Mutating a minibinder against AhpD

The target is the alkyl hydroperoxide reductase AhpD, with this sequence: MSERLDFNQANPAALKPMRGLEQYIAQSSIEKSLAELVRLRASQINGCAFCVDMHTADARKGGEDERRLATVCVWQETHLFTDRERAALAWTEALTRIATQPVTDKLYDELSTHFSEAERVDLTLLIGSINTWNRFAIAFRKPLP

The starting minibinder has this sequence: MTPEEYLKLLDEKEKEFRELVKDPGYDVYDAKNIAFDAAWLYADFLEEHGPKSPEAKALYKEAFDYAMYAAGDDPDEFYSIVDKIRKYIESKQ

Modelled complex:
Amino acid sequence: MSERLDFNQANPAALKPMRGLEQYIAQSSIEKSLAELVRLRASQINGCAFCVDMHTADARKGGEDERRLATVCVWQETHLFTDRERAALAWTEALTRIATQPVTDKLYDELSTHFSEAERVDLTLLIGSINTWNRFAIAFRKPLP
Amino acid sequence: MTPEEYLKLLDEKEKEFRELVKDPGYDVYDAKNIAFDAAWLYADFLEEHGPKSPEAKALYKEAFDYAMYAAGDDPDEFYSIVDKIRKYIESKQ
């Protein structure tokens, strides 16, 4: 599939606000390993090949276990993720599919068991940020390297 | 900003990167962030001072691709990119 537009070249200024979001998330209490699992899972659901490739590589460079990477797409069916990670992944799936699936009180209650109020906002920002990046890459057909 | 001010900020990012990678267990996400900062400094320079020649655009793509895929794997590649950016900015003074 051919690239529609190199959005990074076409208008770098439009992407600078996204830089602010990423810098905030990097300084938050959300663990960097968890953030990569969230980014990978959202990217899989949205079908962003560029994003899946990049976040898998980044997670691997950050020391993520290969079995966890291979099974994050089916995290519910495994014992490989902590309760905190499972709550974040469930939140990620619900918010990524927000147009077609409800964000339930049960899901929120489980999230609140593992994330402080500030962390719930931060996790939600991370999910919004990766979904936004997924939209750029998909809409403009960002190629694999 | 003047070309000189861009060069100072670029040197600061190179210094940050060099300090980061002294620890062999450095955080790859911190390396990516510094590399993006350098690429965006260059993008800002090109927007303000131009020209956006094919060569200048290719260097920007190189800088961004490094940040996306290679940051933390090969620090010498980062220094090579920064050196190319520095030379470009110096050529426009």

All structures and binding effects described here are computed predictions, and none has been measured in an experiment.

The first variant carries D44S, on the binder's second helix, and its predicted affinity is lower than that of the starting design. The aspartate forms a salt bridge with the target's K16, which a short, neutral serine cannot reproduce. Losing that charge pair is a plausible cause, but the variant cannot be placed reliably on the target, so its contacts are unknown. The starting sequence remains the working design.

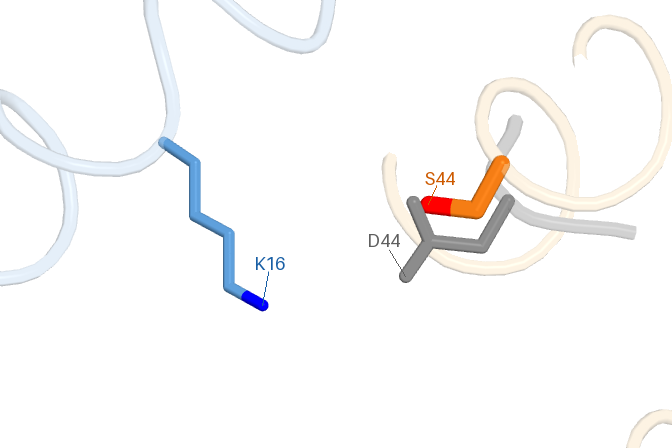
D44S beside the target's K16, with the old side chain in gray, the new one in orange and the target residue in blue. These views use one predicted model apiece and draw its polar contacts as dashes; only those that persist from model to model count as bonds in the text.

One position earlier on that helix, A43W leaves predicted affinity about the same. The alanine rests against the target's P12, and so does the tryptophan, which finds no additional partner despite its much larger surface. Elsewhere, the binder's K61 gains a salt bridge to the target's D6. There appears to be room for a large ring here but little to gain from it, and the alanine stays.

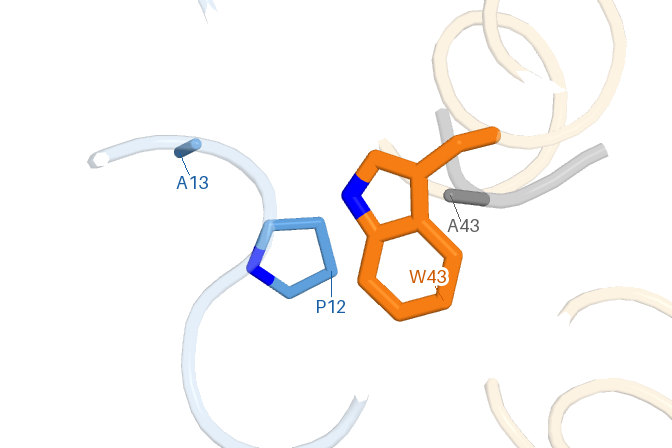
A43W with the target's P12 and A13.

Combining M68D on the third helix with E77K on the fourth gives a better predicted binder. The methionine lies against the target's F50 and M54, while the aspartate keeps only M54 in this model. Position 77 has no lasting contact with the target before or after. The binder's Y69 gains a hydrogen bond to the target's D53, and its Y29 settles against the target's D58 and hydrogen bonds to that residue's backbone. Meanwhile, binder residues D27 and F64 lose their packing against the target's K32 and N8, respectively. The new hydrogen bonds may outweigh the lost packing, though neither mutation can take the credit alone. Both enter the working design.

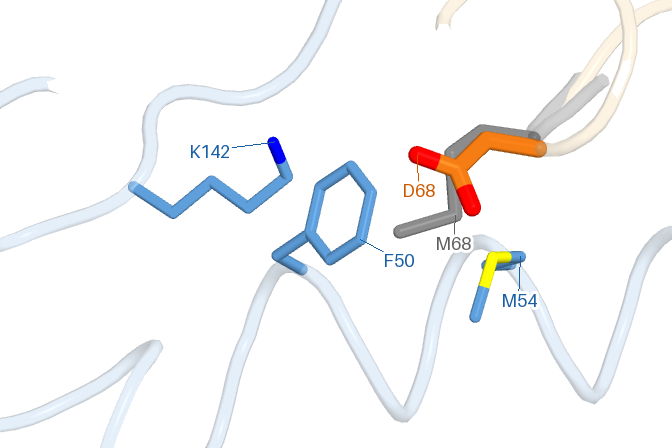
M68D with the target's F50, M54 and K142.

Predicted affinity rises with E47H, toward the end of the second helix. The glutamate only grazes the target's A13, whereas the histidine lies against its P12. A flat ring is a good partner for proline, which may explain the gain. The wider interface shifts too: the binder's Y29 leaves the target's D58 to hydrogen bond with E22 and R39, the binder's D27 packs against the target's K32 again, and the binder's W40 comes off the target's L15. E47H is carried forward.

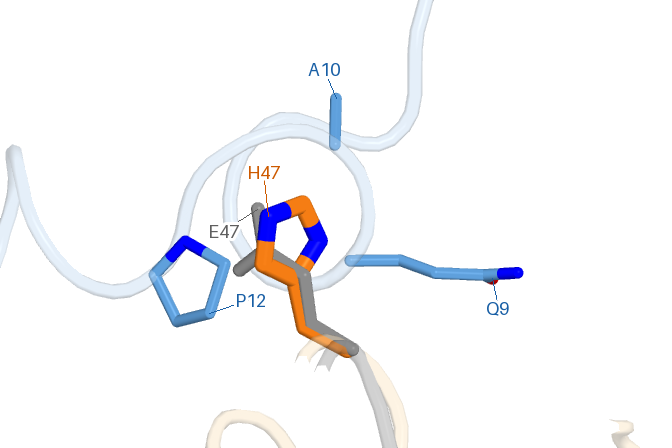
E47H with the target's Q9, A10 and P12, the old binder superimposed on the new pose.

The next variant pairs D37N on the second helix with Y69I on the third, and is computed to be strongly unfavorable. The binder's D37 makes a salt bridge to the target's R19 and a hydrogen bond to its Q23, and the neutral asparagine scarcely reaches either. The binder's Y69 spreads across the target's F50, D53, M54 and P145 and hydrogen bonds to D53. Isoleucine retains only the P145 contact and a backbone hydrogen bond to the target's K61. Two well-connected side chains are lost together, so either could account for much of the damage. Neither mutation is kept.

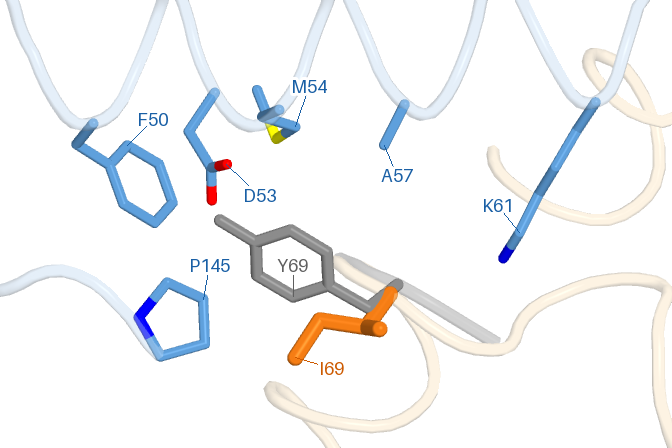
Y69I among the target's F50, D53, M54, A57, K61 and P145.

With K32L and F36V, both on the binder's second helix, predicted affinity falls sharply. Leucine still touches the target's D58 but cannot make the lysine's salt bridge, leaving a hydrocarbon beside a carboxylate. Neither residue at binder position 36 holds a steady contact in these models. The binder's W40 also shifts, from the target's P12 backbone and K16 toward N8 and L15. The lost salt bridge is the most obvious suspect, although its effect is not isolated. The working design is unchanged.

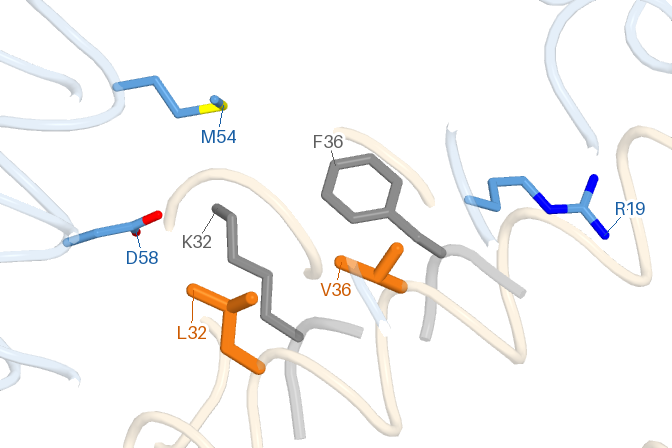
K32L and F36V with the target's R19, M54 and D58.

Replacing two binder tyrosines, through Y29K on the second helix and Y69R on the third, produces a much poorer predicted binder. Y29 hydrogen bonds to the target's E22 and R39. The lysine instead pairs with the target's E36, but brings its positive charge close to R39. At position 69, arginine gives up the packing against the target's F50, D53 and M54 and the hydrogen bond to D53, just as isoleucine does. That patch seems to suit an aromatic ring with a polar tip, though repulsion at position 29 may also contribute. Both tyrosines stay.

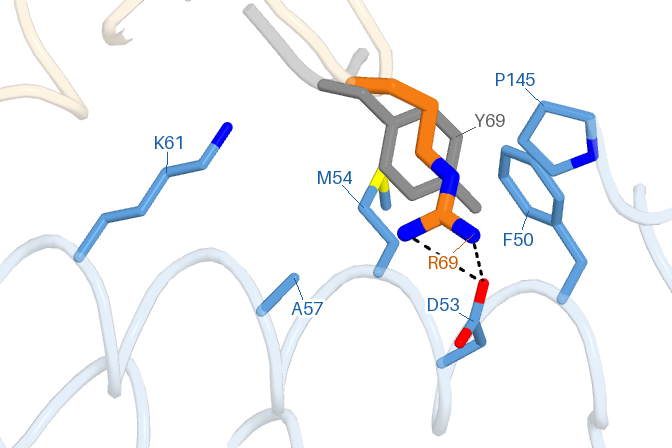
Y69R among the target's F50, D53, M54, A57, K61 and P145.

Predicted affinity is lower for the combination of F36N on the second helix and A70Y on the third. Position 36 has no persistent target contact in either form, and the new tyrosine, like the alanine, merely brushes the target's K61. The visible changes lie elsewhere, as the binder's Y29 trades its hydrogen bonds to the target's E22 and R39 for contact with G62. The contacts of the mutated residues do not explain the result, and the pair is dropped.

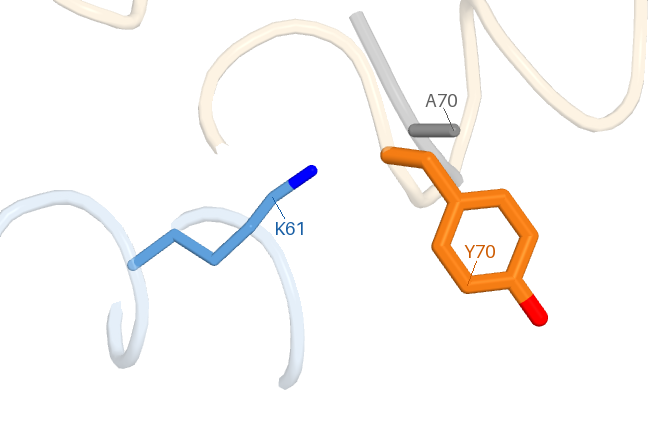
A70Y beside the target's K61.

A43R, on the second helix, is computed to be highly unfavorable. In the working design the alanine sits just at the edge of contact with the target's N8 and P12, and with arginine there is no dependable model of the complex. Size alone is an unlikely explanation, since tryptophan is tolerated here in the starting design. A positive charge may be hard to accommodate near the target's P12, L15 and K16, but that remains an inference. The alanine is retained.

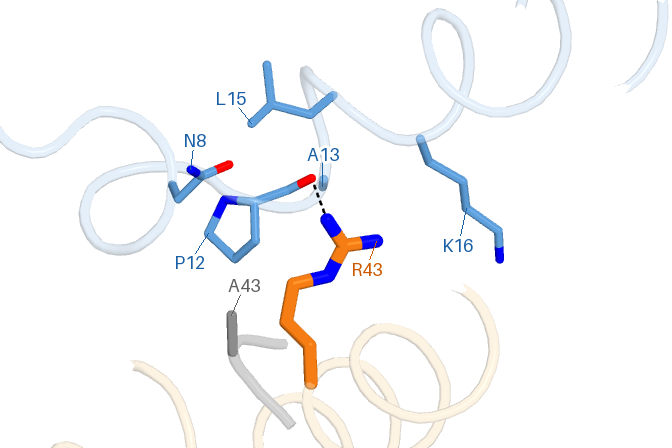
A43R with the target's N8, P12, A13, L15 and K16.

The variant with K15A on the first helix and H49Y on the second has higher predicted affinity. Neither position makes steady contact with the target, before or after mutation. At the interface, the binder's Y29 leaves the target's E22 and R39 and returns to D58, which does not readily explain a gain. An effect within the binder is possible, as alanine favors helices, but the two contributions cannot be separated. Both mutations join the working design.

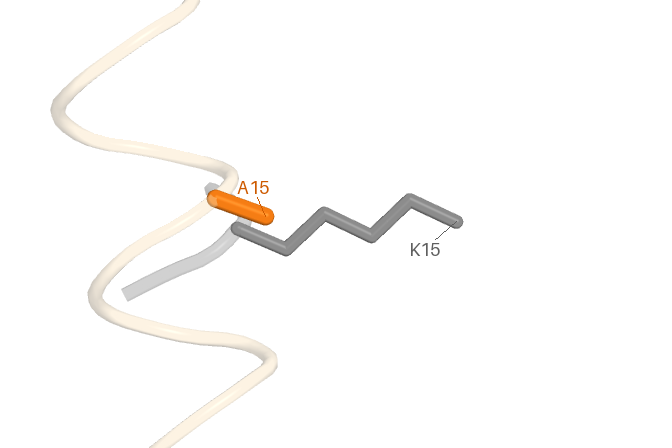
K15A on the binder, with no target residue near enough to be drawn.

When H47M on the second helix is combined with F64A on the third, predicted affinity falls steeply. Methionine touches the target's A13 in place of the histidine's contact with P12, and alanine cannot reach the target's N8 as phenylalanine does. Binder residues N33 and F36 also lose their hold on the target's R19, and a salt bridge gained between the binder's D44 and the target's K16 does not compensate. The target's N8 to P12 stretch may depend on one or both rings for a close fit. Both are left in place.

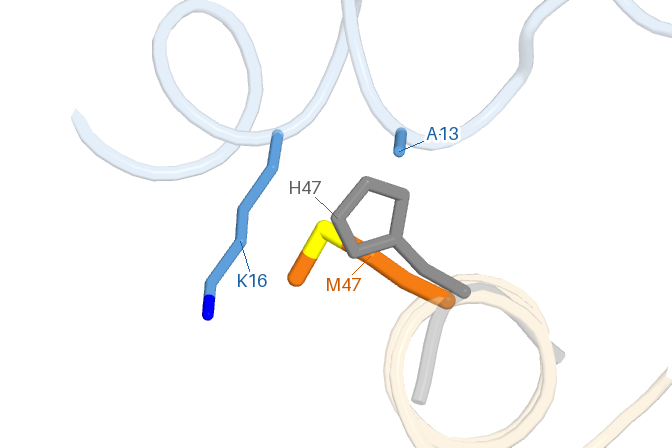
H47M with the target's A13 and K16, the old binder superimposed on the new pose.

Y88F, on the fourth helix, makes essentially no difference to predicted affinity. Neither ring engages the target, and removing the hydroxyl alters no contacts elsewhere in the interface. That fits a conservative change away from the binding surface, and the working design keeps its tyrosine.

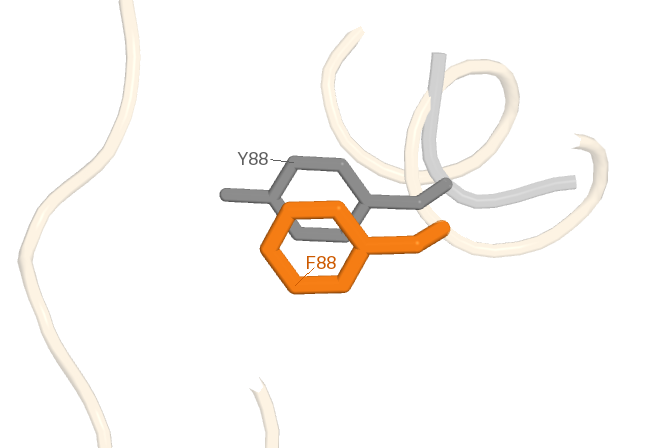
Y88F on the binder, with no target residue near enough to be drawn.

On the third helix, Y60L yields a poorer predicted binder. The tyrosine lies against the target's D6 and Q9, hydrogen bonding to D6 and to the backbone of Q9. Leucine preserves the packing against Q9, but its side chain cannot form hydrogen bonds. The binder's W40 also loses its contacts with the target's P12 backbone and K16. This polar part of the target probably rewards tyrosine for supplying both a broad surface and a hydroxyl, and Y60 stays.

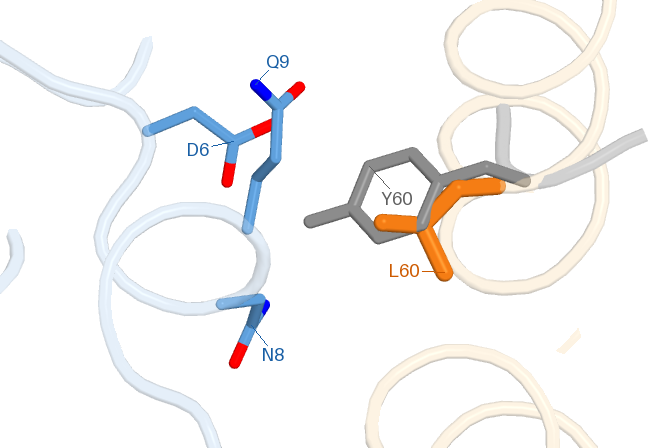
Y60L with the target's D6, N8 and Q9.

F36M, in the middle of the second helix, is computed to be favorable. In the current working design the phenylalanine rests against the target's R19, and methionine does the same, with no contacts gained or lost elsewhere. The contacts therefore do not explain the improvement. One possibility is that a flexible, unbranched side chain fits more closely along the arginine's aliphatic stem. The mutation is carried forward.

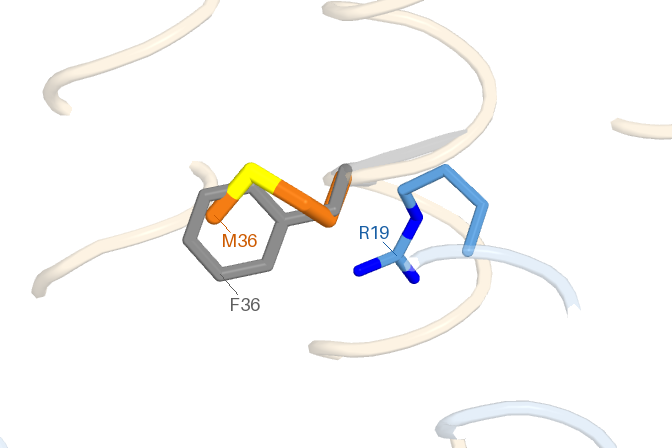
F36M beside the target's R19.

Predicted affinity is much lower with D68T on the third helix. The aspartate now touches both F50 and M54 of the target, while threonine reaches only M54. The binder also loses hydrogen bonds from N33 to the target's R19 and from W40 to the target's P12 backbone. Threonine branches close to the main chain, which may fit poorly here, and it removes a negative charge in the vicinity of the target's K142, although no salt bridge to that lysine is seen. The aspartate is kept.

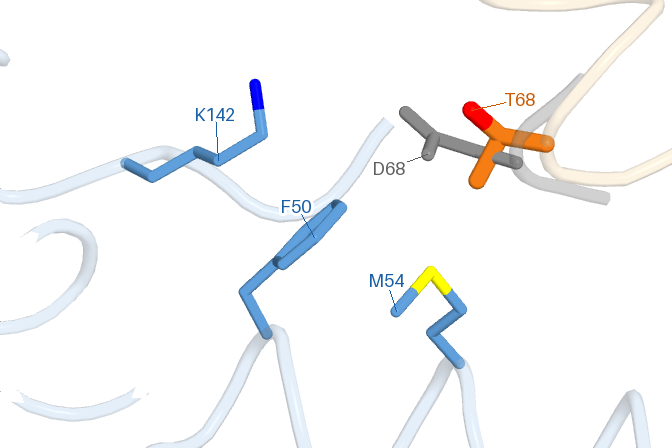
D68T with the target's F50, M54 and K142.

Made on its own, Y29K at the start of the second helix gives a far poorer predicted binder. The tyrosine at this stage simply leans on the target's K32. Lysine keeps that contact and adds salt bridges to the target's E36 and D58, but it also approaches the target's positively charged R39. Among other losses, the salt bridge from the binder's D27 to the target's K32 disappears. In a patch of mixed charge, repulsion and the cost of removing water from the lysine may outweigh the new ion pairs. The mutation is not adopted.

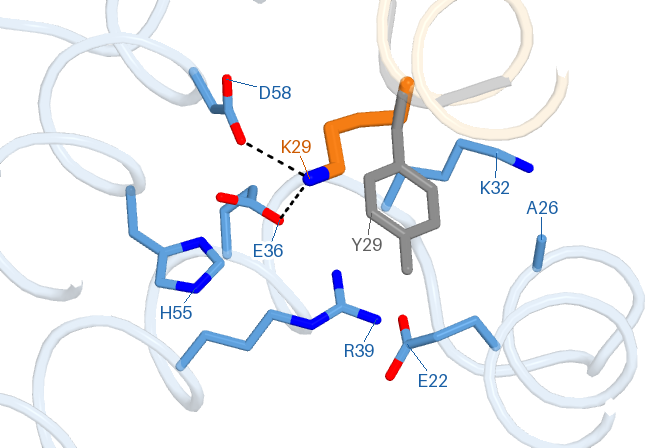
Y29K among the target's E22, A26, K32, E36, R39, H55 and D58.

Together, K13R on the first helix and A43I on the second are computed to be very unfavorable. The lysine has a marginal contact with the target's Q23, and the arginine has no steady partner. Isoleucine makes more contact than alanine, meeting the target's Q9 and P12, but the binder's N33 loses its hydrogen bonds to the target's R19 and the binder's K32 comes off the target's M54. A branched side chain at position 43 might nudge the helix out of place, though K13R could equally be responsible. Both are discarded.

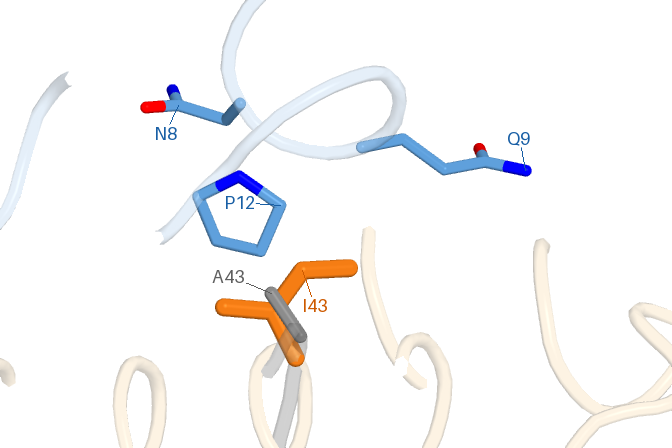
A43I with the target's N8, Q9 and P12.

With K13F alone, predicted affinity falls a long way. The lysine's faint contact with the target's Q23 is lost, and phenylalanine finds nothing to replace it. Along the binder's second helix, K32 leaves the target's M54, N33 loses a hydrogen bond to the target's R19, and W40 loses one to the target's P12 backbone. So small a local change in contact does not account for so large an effect, which may be indirect. The lysine stays.

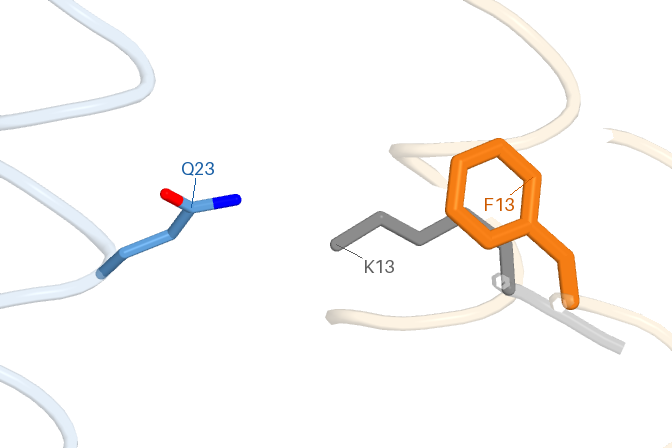
K13F beside the target's Q23.

The best design overall is the working design reached with F36M. It carries K15A, F36M, E47H, H49Y, M68D and E77K, its interface is modelled with confidence, and its predicted affinity is far higher than that of the starting design. Its sequence is: MTPEEYLKLLDEKEAEFRELVKDPGYDVYDAKNIAMDAAWLYADFLHEYGPKSPEAKALYKEAFDYADYAAGDDPDKFYSIVDKIRKYIESKQ

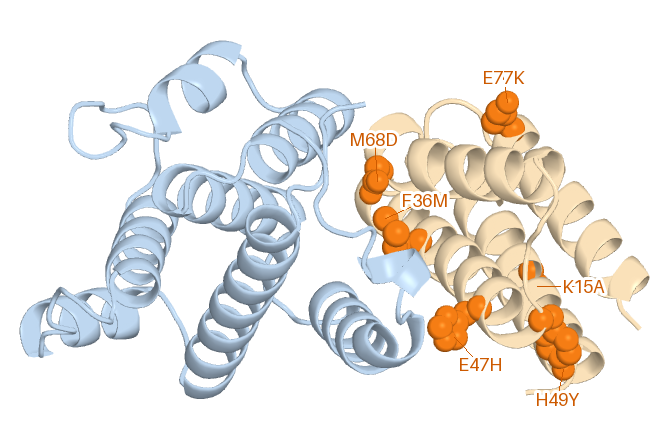
The whole final complex, with the target in pale blue, the binder in pale orange and the side chains that differ from the start as orange spheres.

The predictions favor a binder that meets AhpD with its second and third helices and the adjoining loops. Against the target's stretch from D6 to K16, they favor rings, especially those that can also hydrogen bond. The binder's Y60 engages the target's D6 and Q9, its H47 and W40 lie against the target's P12, and its F64 covers the target's N8. Single mutations support tyrosine at 60 and histidine at 47, as well as aspartate at 44. Around the target's R19, the preferred arrangement is a flexible methionine at binder position 36, flanked by a hydrogen-bonding N33 and an acidic D37.

At the target's F50, D53 and M54 patch, the models favor aspartate at binder position 68 and tyrosine at 69. Charge pairs complete the interface: the binder's K32 with the target's D58, its D27 and D30 with the target's K32, and its D73 with the target's K61. The case for the binder's K32, D37, F64 and Y69 rests on contacts and paired mutations, so their individual weights are uncertain.

The predictions argue against a positive charge at binder positions 29 and 43, threonine at 68, phenylalanine at 13, and replacing hydrogen-bonding tyrosines with aliphatic side chains. They also caution against judging a mutation by its direct contacts alone, since a side chain can gain salt bridges and still lower predicted affinity, and a position that hardly meets the target can matter a great deal.